The target is a putative periplasmic lipoprotein (DUF1425 domain) from Campylobacter: MKKLAMFLICAMLFGCAGNSDIVLGDNGYNSNLVSLEAIDRDIVQGINHRFNDLGLLEFQVILKSNSEMDVAYKVIWLDESGFELRNSIDESYKVLRLNANRQISINKLAQDKRAKSFKIYLTTKGL

The starting binder is a nanobody (VHH) of 121 residues: QVQLQESGGGLVQAGGSLRLSCAASRSIDGFNSMNWYRQPPGMQRELVATILKYGSAYYADSVKGRFTISRDRARNTVYLQMNSLKPEDTGVYYCNAQRDEASDVGEWQYWGQGTQVTVSS

A model of the two together, with the target as the first chain:
Amino acid sequence: MKKLAMFLICAMLFGCAGNSDIVLGDNGYNSNLVSLEAIDRDIVQGINHRFNDLGLLEFQVILKSNSEMDVAYKVIWLDESGFELRNSIDESYKVLRLNANRQISINKLAQDKRAKSFKIYLTTKGL
Amino acid sequence: QVQLQESGGGLVQAGGSLRLSCAASRSIDGFNSMNWYRQPPGMQRELVATILKYGSAYYADSVKGRFTISRDRARNTVYLQMNSLKPEDTGVYYCNAQRDEASDVGEWQYWGQGTQVTVSS
Repeated sequence: MKKLAMFLICAMLFGCAGNSDIVLGDNGYNSNLVSLEAIDRDIVQGINHRFNDLGLLEFQVILKSNSEMDVAYKVIWLDESGFELRNSIDESYKVLRLNANRQISINKLAQDKRAKSFKIYLTTKGL
Repeated sequence: QVQLQESGGGLVQAGGSLRLSCAASRSIDGFNSMNWYRQPPGMQRELVATILKYGSAYYADSVKGRFTISRDRARNTVYLQMNSLKPEDTGVYYCNAQRDEASDVGEWQYWGQGTQVTVSS
């Protein structure tokens, strides 16, 4: 049986979070969505994103490091035409502690329906 | 750890109103969103209303114009004012809060226990 059948079964076990709405996430590093500086790309375990039932973009980045480290991250939200939204409050870098061999997620919800895509920047530079 | 406690559900006739409350055990200032879901009998839970960190609110088409989500930051409470209720609005209503920051996988949101709303025809 193909992997698609397994994904459908898993989605049904979680229940639908609405009619949009069974999201098969991206796995691993995607340079269109994630920019890394001074970070091993194996730290990015996966990226999930969807529009929720009310039309707001949300995403999740899953991180795991073999060693304890700090990572700074910044989120940019993009409109339908790919321009950065002027009032993105998530543009400031925030520092996140990664504990060795523990998965952690960054969970973000767009604060503006105009957000149609995103990019997340991760760096250890300056830390 | 945040506890969410709903109240204000009950039995009401069609056309009536109810106000649901969701009291949080900690400050709600740190959440990306506070949300109301409902689960109609025999159906899956659905997102009904959201209030975002900075006050913007969004609604499912089925409730737009009839329901209003609001919050009181001083009381760490989110409300759902439900007007012009229909039998189709019957279900268990759940409060939900989503974190602003990174956390262990699976610990990024919190759920209340739910409150029953029954709208009779």

Residues are numbered sequentially along each chain, not by an antibody scheme. All structures and binding outcomes described here come from computational prediction, not from measurement.

The site consists of target strands and their adjoining loops. In the starting complex, CDR2 covers a largely hydrophobic surface formed by target L54, L56, I89 and L109, and CDR1 reaches target N107 and Q111. CDR3 runs along the target strand from I104 to K108, with binder D100 forming salt bridges to target K94 and K108, and binder D104 to target R102. The starting design is the first running best.

Trial 1 makes K53->N in CDR2 and is predicted to be neutral. The lysine forms a backbone hydrogen bond to target Q111, whereas the asparagine has no persistent contact. That bond appears to contribute little in this setting, and the running best is unchanged.

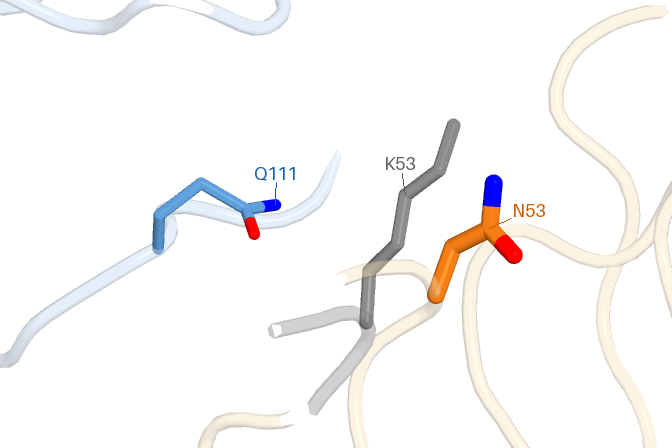
Binder K53->N beside target Q111, with the old side chain gray, the new one orange and target residues blue. Dashes in these pictures mark polar contacts in a single prediction; the text goes by what most predictions agree on, which may be fewer bonds.

Trial 2 combines Y58->F in CDR2 with W108->Y in CDR3 and ranks about level with the running best. Binder F58 lies against target L54, L56 and K113, as the tyrosine does, and binder Y108 takes over the tryptophan's contact with target N107. Both mutations preserve an aromatic ring and its partners. The pair is not kept.

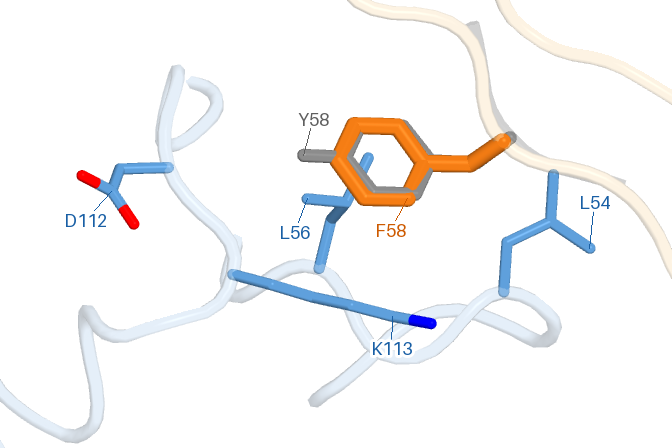
Binder Y58->F with target L54, L56, D112 and K113.

In trial 3, W108->Y is made alone, and predicted binding is stronger. Either ring rests on target N107, so the contacts do not explain the gain, although the smaller ring may suit this polar neighbor. Comparison with trial 2 suggests that Y58->F offsets the benefit there. W108->Y is carried forward.

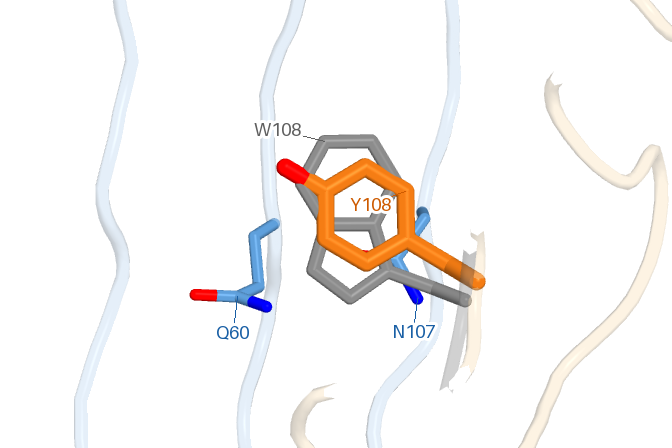
Binder W108->Y with target Q60 and N107.

Trial 4 introduces R99->Y and A102->R in CDR3 and ranks far worse. Beforehand, binder R99 only grazes target N107, while binder A102 sits among target L96, I104 and I106. The mutant cannot be placed reliably, so its contacts are unknown. A long, charged side chain plausibly fits that hydrophobic patch poorly, but the two mutations are not tested separately.

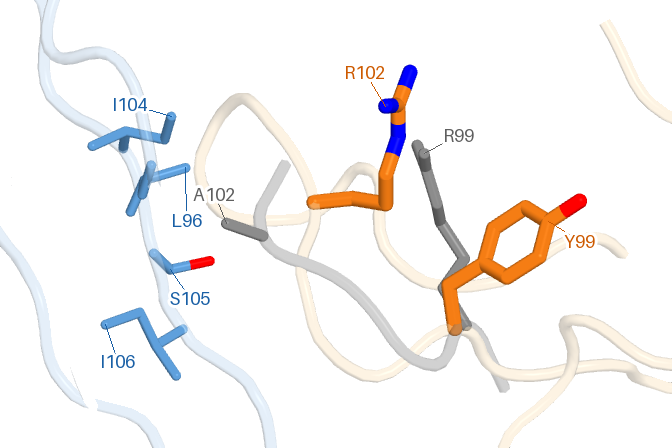
Binder A102->R and R99->Y with target L96, I104, S105 and I106.

Trial 5, Q98->I in CDR3, is predicted to impair binding. The glutamine lies at the edge of contact with target E58, K108 and L109, and the isoleucine engages none of them consistently. A shorter, branched, nonpolar side chain probably lacks both the reach and the chemistry for this partly charged surface. Glutamine stays.

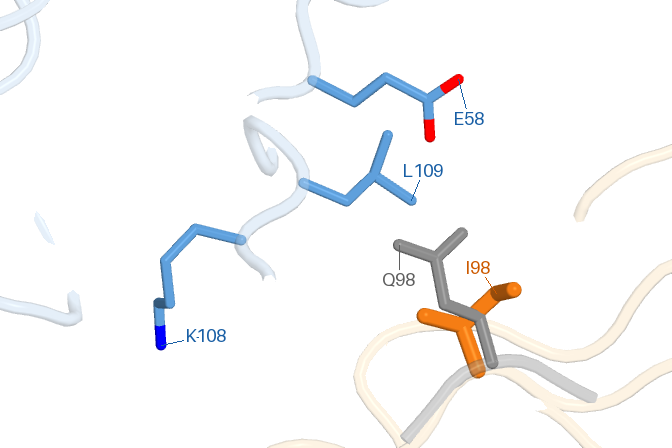
Binder Q98->I with target E58, K108 and L109.

Trial 6 pairs A102->I with D104->K in CDR3 and is disfavored by the calculation. The isoleucine retains the alanine's hydrophobic partners and adds target Y73, and neighboring binder residues gain hydrogen bonds to target S105 and N107. The lysine, however, gives up the aspartate's salt bridge to target R102. The charge reversal may outweigh the added contacts, though crowding by the isoleucine could also contribute.

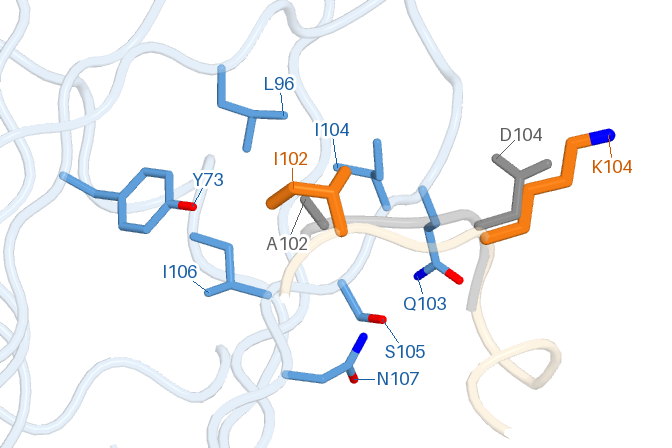
Binder A102->I and D104->K with target Y73, L96 and Q103 through N107.

Trial 7 pairs Q98->R with S103->T in CDR3 and is favored by the calculation. Where the glutamine hardly reaches the target, the arginine lies against target E58 and L109, forms a salt bridge with E58 and hydrogen bonds to the backbone of target K108. Binder T103 loses the serine's backbone pairing with target S105. The long, cationic arginine is thus the likelier source of the gain, although it is not isolated here. Both mutations enter the running best.

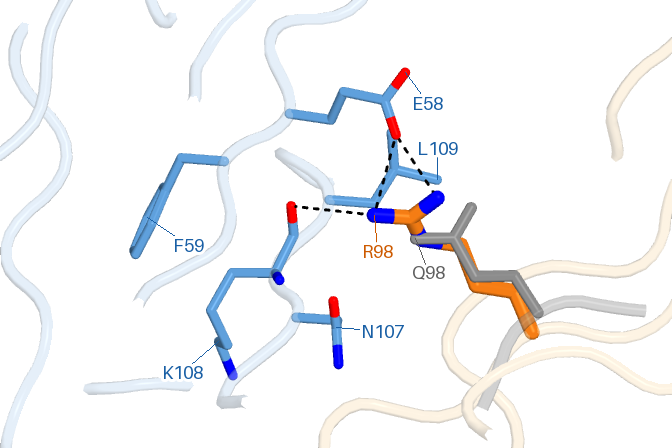
Binder Q98->R with target E58, F59, N107, K108 and L109.

With V105->P in CDR3, trial 8 leaves predicted binding essentially unchanged. The valine contacts target I62, Q103 and I104; the proline keeps I62 and adds a backbone hydrogen bond to target Q60. Elsewhere, binder N32 gains a bond to the backbone of target N107, while binder D104 loses its salt bridge. These changes may cancel, and valine is retained.

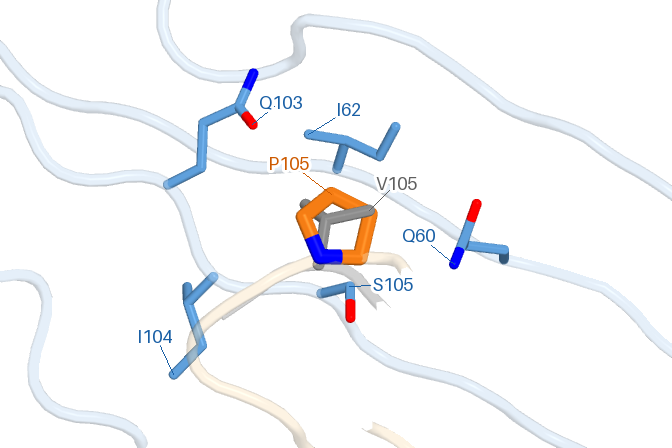
Binder V105->P with target Q60, I62, Q103, I104 and S105.

Trial 9 makes R98->I, and predicted binding is much weaker. The salt bridge to target E58, the bond to the backbone of target K108 and the packing on target L109 all disappear, with nothing lasting in their place. Together with trial 5, this suggests that the position rewards reach and positive charge over hydrophobicity alone.

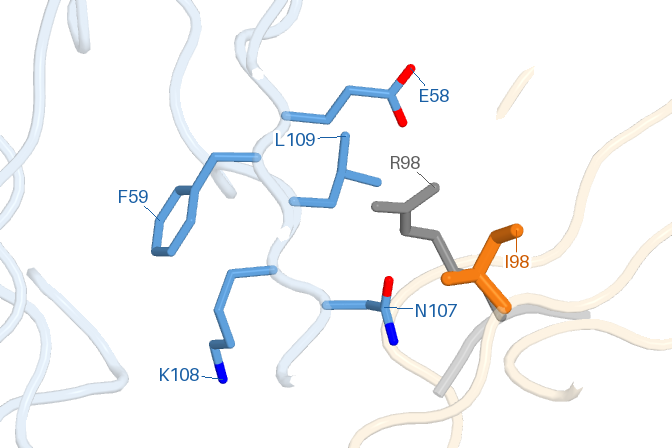
Binder R98->I with target E58, F59, N107, K108 and L109.

Trial 10, Y54->R in CDR2 with Y108->L in CDR3, ranks worse. Binder residue 54 still touches target I89, and binder residue 108 still touches target N107, so the contacts offer no clear explanation. Each mutation removes an aromatic ring, and either could be responsible.

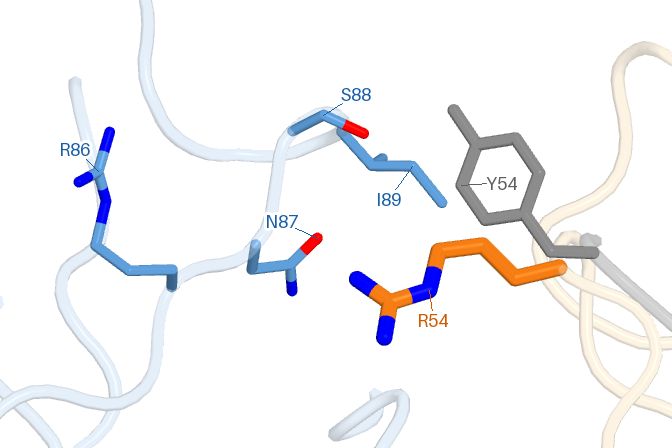
Binder Y54->R with target R86, N87, S88 and I89.

Trial 11, N32->L in CDR1 with K53->N in CDR2, is predicted to improve binding. Both positions keep their backbone hydrogen bonds to target Q111. The leucine adds packing against target I89, K108 and L109, binder N53 also meets I89, and binder Y54 gains a hydrogen bond to target S88. Since K53->N alone is neutral in trial 1, nonpolar burial by the leucine is the likelier cause, though the mutations may cooperate. Both are carried forward.

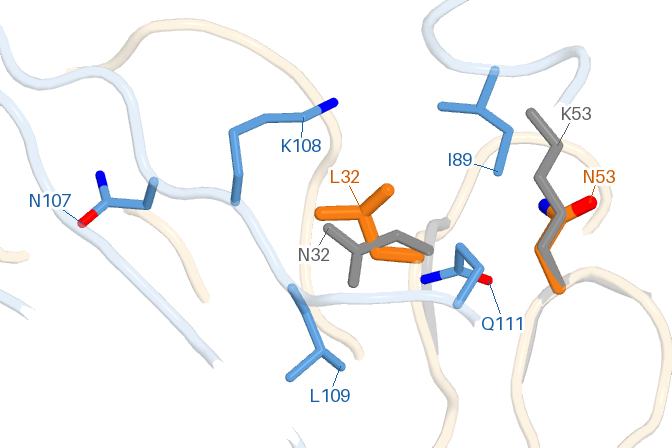
Binder N32->L and K53->N, with the old binder laid onto the new pose, beside target I89, N107, K108, L109 and Q111.

Trial 12 introduces T103->Y and Y108->D in CDR3 and is predicted to be deleterious. In the current running best, binder T103 pairs backbone to backbone with target S105; the tyrosine instead leans on target I104. The aspartate stays against target N107, but binder R98 loses its contacts with target K108 and L109. Either mutation may disturb how CDR3 lies along the strand.

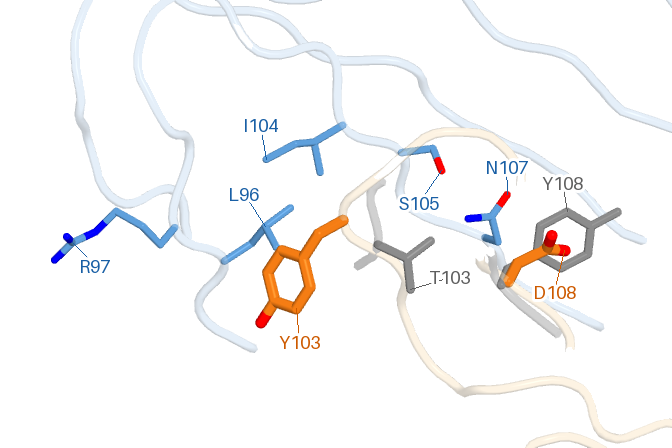
Binder T103->Y and Y108->D with target L96, R97, I104, S105 and N107.

In trial 13, the reversion L32->N accompanies Y59->W in CDR2, and predicted binding is weaker. The asparagine keeps the backbone bond to target Q111 but loses the leucine's packing on target I89, K108 and L109. Binder residue 59 only brushes target L54 in either form. This supports a role for the leucine, although a cost from the tryptophan cannot be excluded.

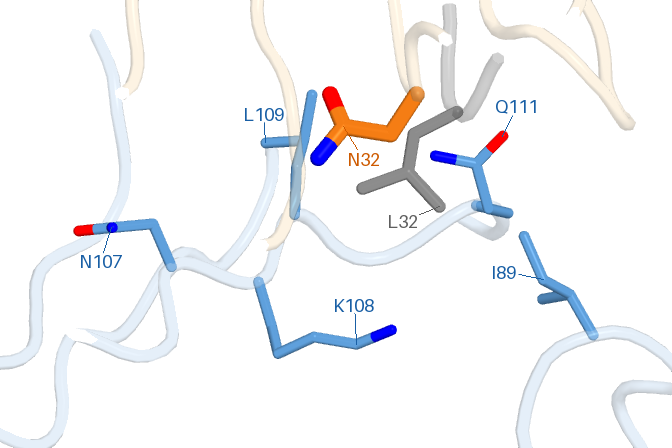
Binder L32->N with target I89, N107, K108, L109 and Q111.

Trial 14 combines L32->E in CDR1 with G106->P in CDR3 and ranks worse. The glutamate gains a salt bridge to target K108 and a hydrogen bond to the backbone of target L109, but loses contact with target I89. Neither residue at binder position 106 engages the target persistently. The new polar bonds may not repay the cost of burying a charge, or the proline may strain the loop.

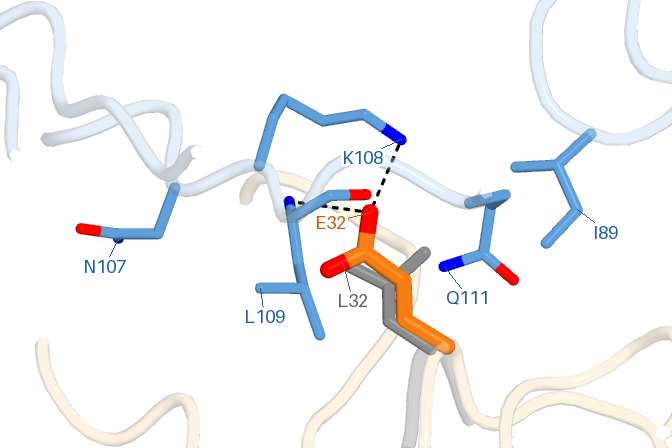
Binder L32->E with target I89, N107, K108, L109 and Q111.

Trial 15, Y108->K in CDR3, is strongly disfavored by the calculation. The tyrosine rests on target N107, whereas the lysine finds no stable partner. Binder R98 also loses its packing on target E58 and its bond to the backbone of target K108. The ring may therefore both cover the target strand and help position the arginine, which a flexible cation would do poorly.

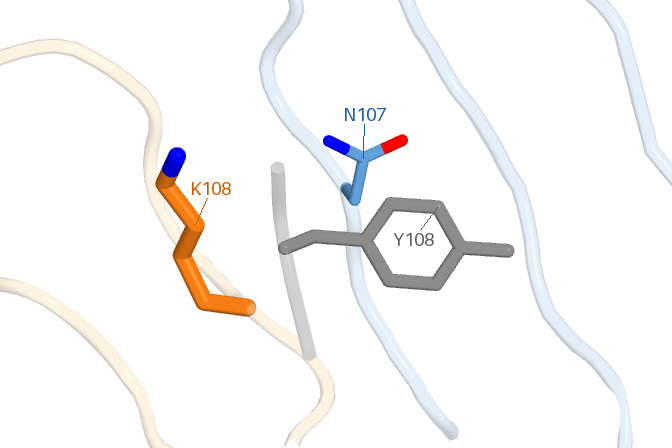
Binder Y108->K with target N107.

Trial 16 makes Y58->W in CDR2 and V105->L in CDR3, and predicted binding is much weaker. The tryptophan keeps the tyrosine's partners and adds target D112 and a bond to the backbone of target Q111, while the leucine settles on target I62. However, the binder shifts, separating binder L32 from target I89 and Q111, and binder L52 from target L56. Extra bulk at either position may gain local contacts at the expense of the overall fit.

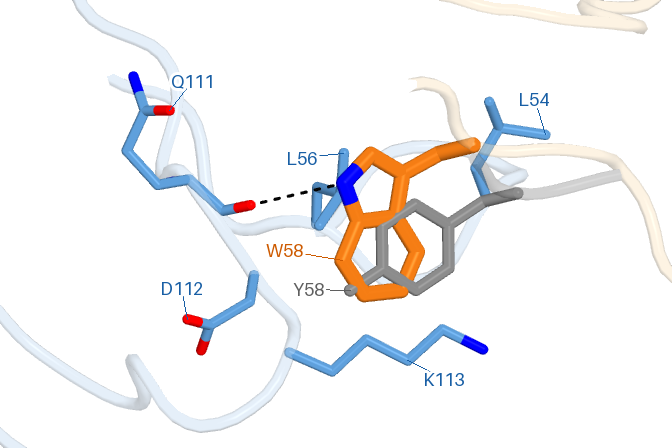
Binder Y58->W with target L54, L56, Q111, D112 and K113.

Trial 17, L52->N in CDR2, is predicted to impair binding severely. The leucine's packing on target L56 and Q111 gives way to a hydrogen bond with the Q111 backbone, and binder L32 and N53 both lose contact with target I89. The leucine appears to be a hydrophobic anchor for its neighbors, a role that a polar residue of similar size does not fill.

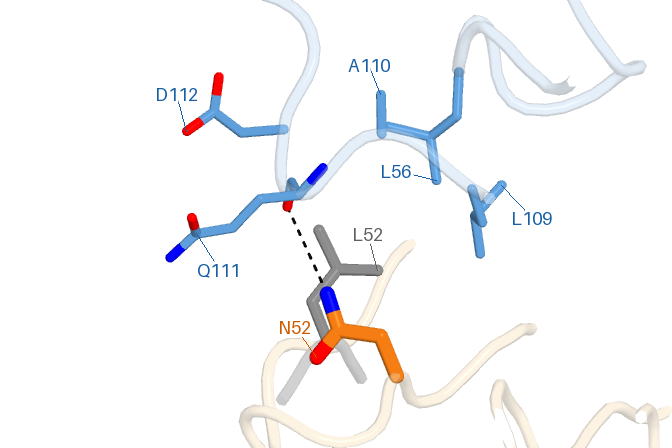
Binder L52->N with target L56, L109, A110, Q111 and D112.

Trial 18 makes D100->E in CDR3 and ranks far worse. The glutamate keeps the salt bridges to target K94 and K108 and adds hydrogen bonds to target Y73 and N107. Yet the binder moves: its L32 loses contact with target I89, L109 and Q111, and its R98 approaches the like-charged target R50. The extra methylene seems to be accommodated by displacing other parts of the interface, so even a conservative mutation can be costly.

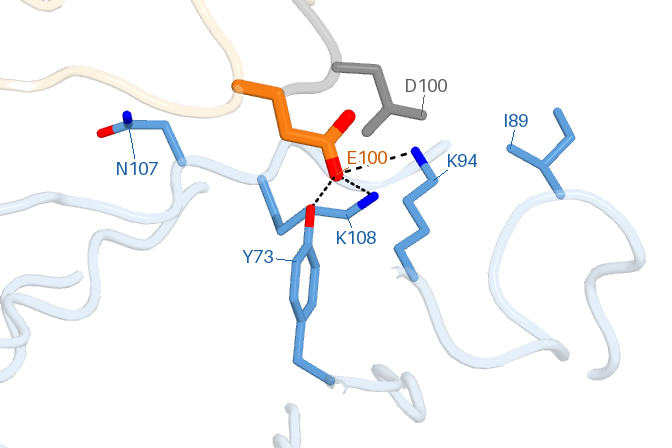
Binder D100->E with target Y73, I89, K94, N107 and K108.

The best design overall is that of trial 11, carrying N32->L, K53->N, Q98->R, S103->T and W108->Y. It ranks far better than the start, and its interface is predicted with confidence.

Its sequence is: QVQLQESGGGLVQAGGSLRLSCAASRSIDGFLSMNWYRQPPGMQRELVATILNYGSAYYADSVKGRFTISRDRARNTVYLQMNSLKPEDTGVYYCNARRDEATDVGEYQYWGQGTQVTVSS

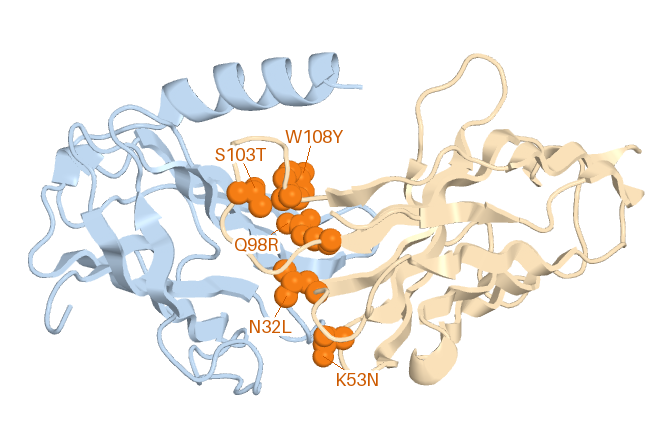
The whole final complex, with the target pale blue, the binder pale orange and the side chains that differ from the start as orange spheres.

Against this target, the predictions favor closely fitted hydrophobic packing from CDR1 and CDR2. Leucine at binder position 52 covers target L56, and leucine at position 32 spans target I89, K108 and L109, although the evidence for the latter comes from paired mutations. Tyrosine at position 58 lies across target L54, L56 and K113, and neither variant with another ring there ranks better.

In CDR3, the predictions favor charges of the right sign and length: arginine at binder position 98 for target E58, aspartate rather than glutamate at 100 for target K94 and K108, and probably an acid at 104 for target R102. Tyrosine is the preferred residue tried at binder position 108, over target N107. Small residues at binder positions 102 and 103 appear to suit the hydrophobic patch at target L96 and I104 and the backbone pairing with target S105, respectively.

The calculation disfavors polar replacements for the leucines, isoleucine at binder position 98, variants lacking the ring at 108, and larger side chains where they come with a shift of the binder. Added local contacts do not by themselves signal stronger predicted binding, particularly when the packing elsewhere is disturbed.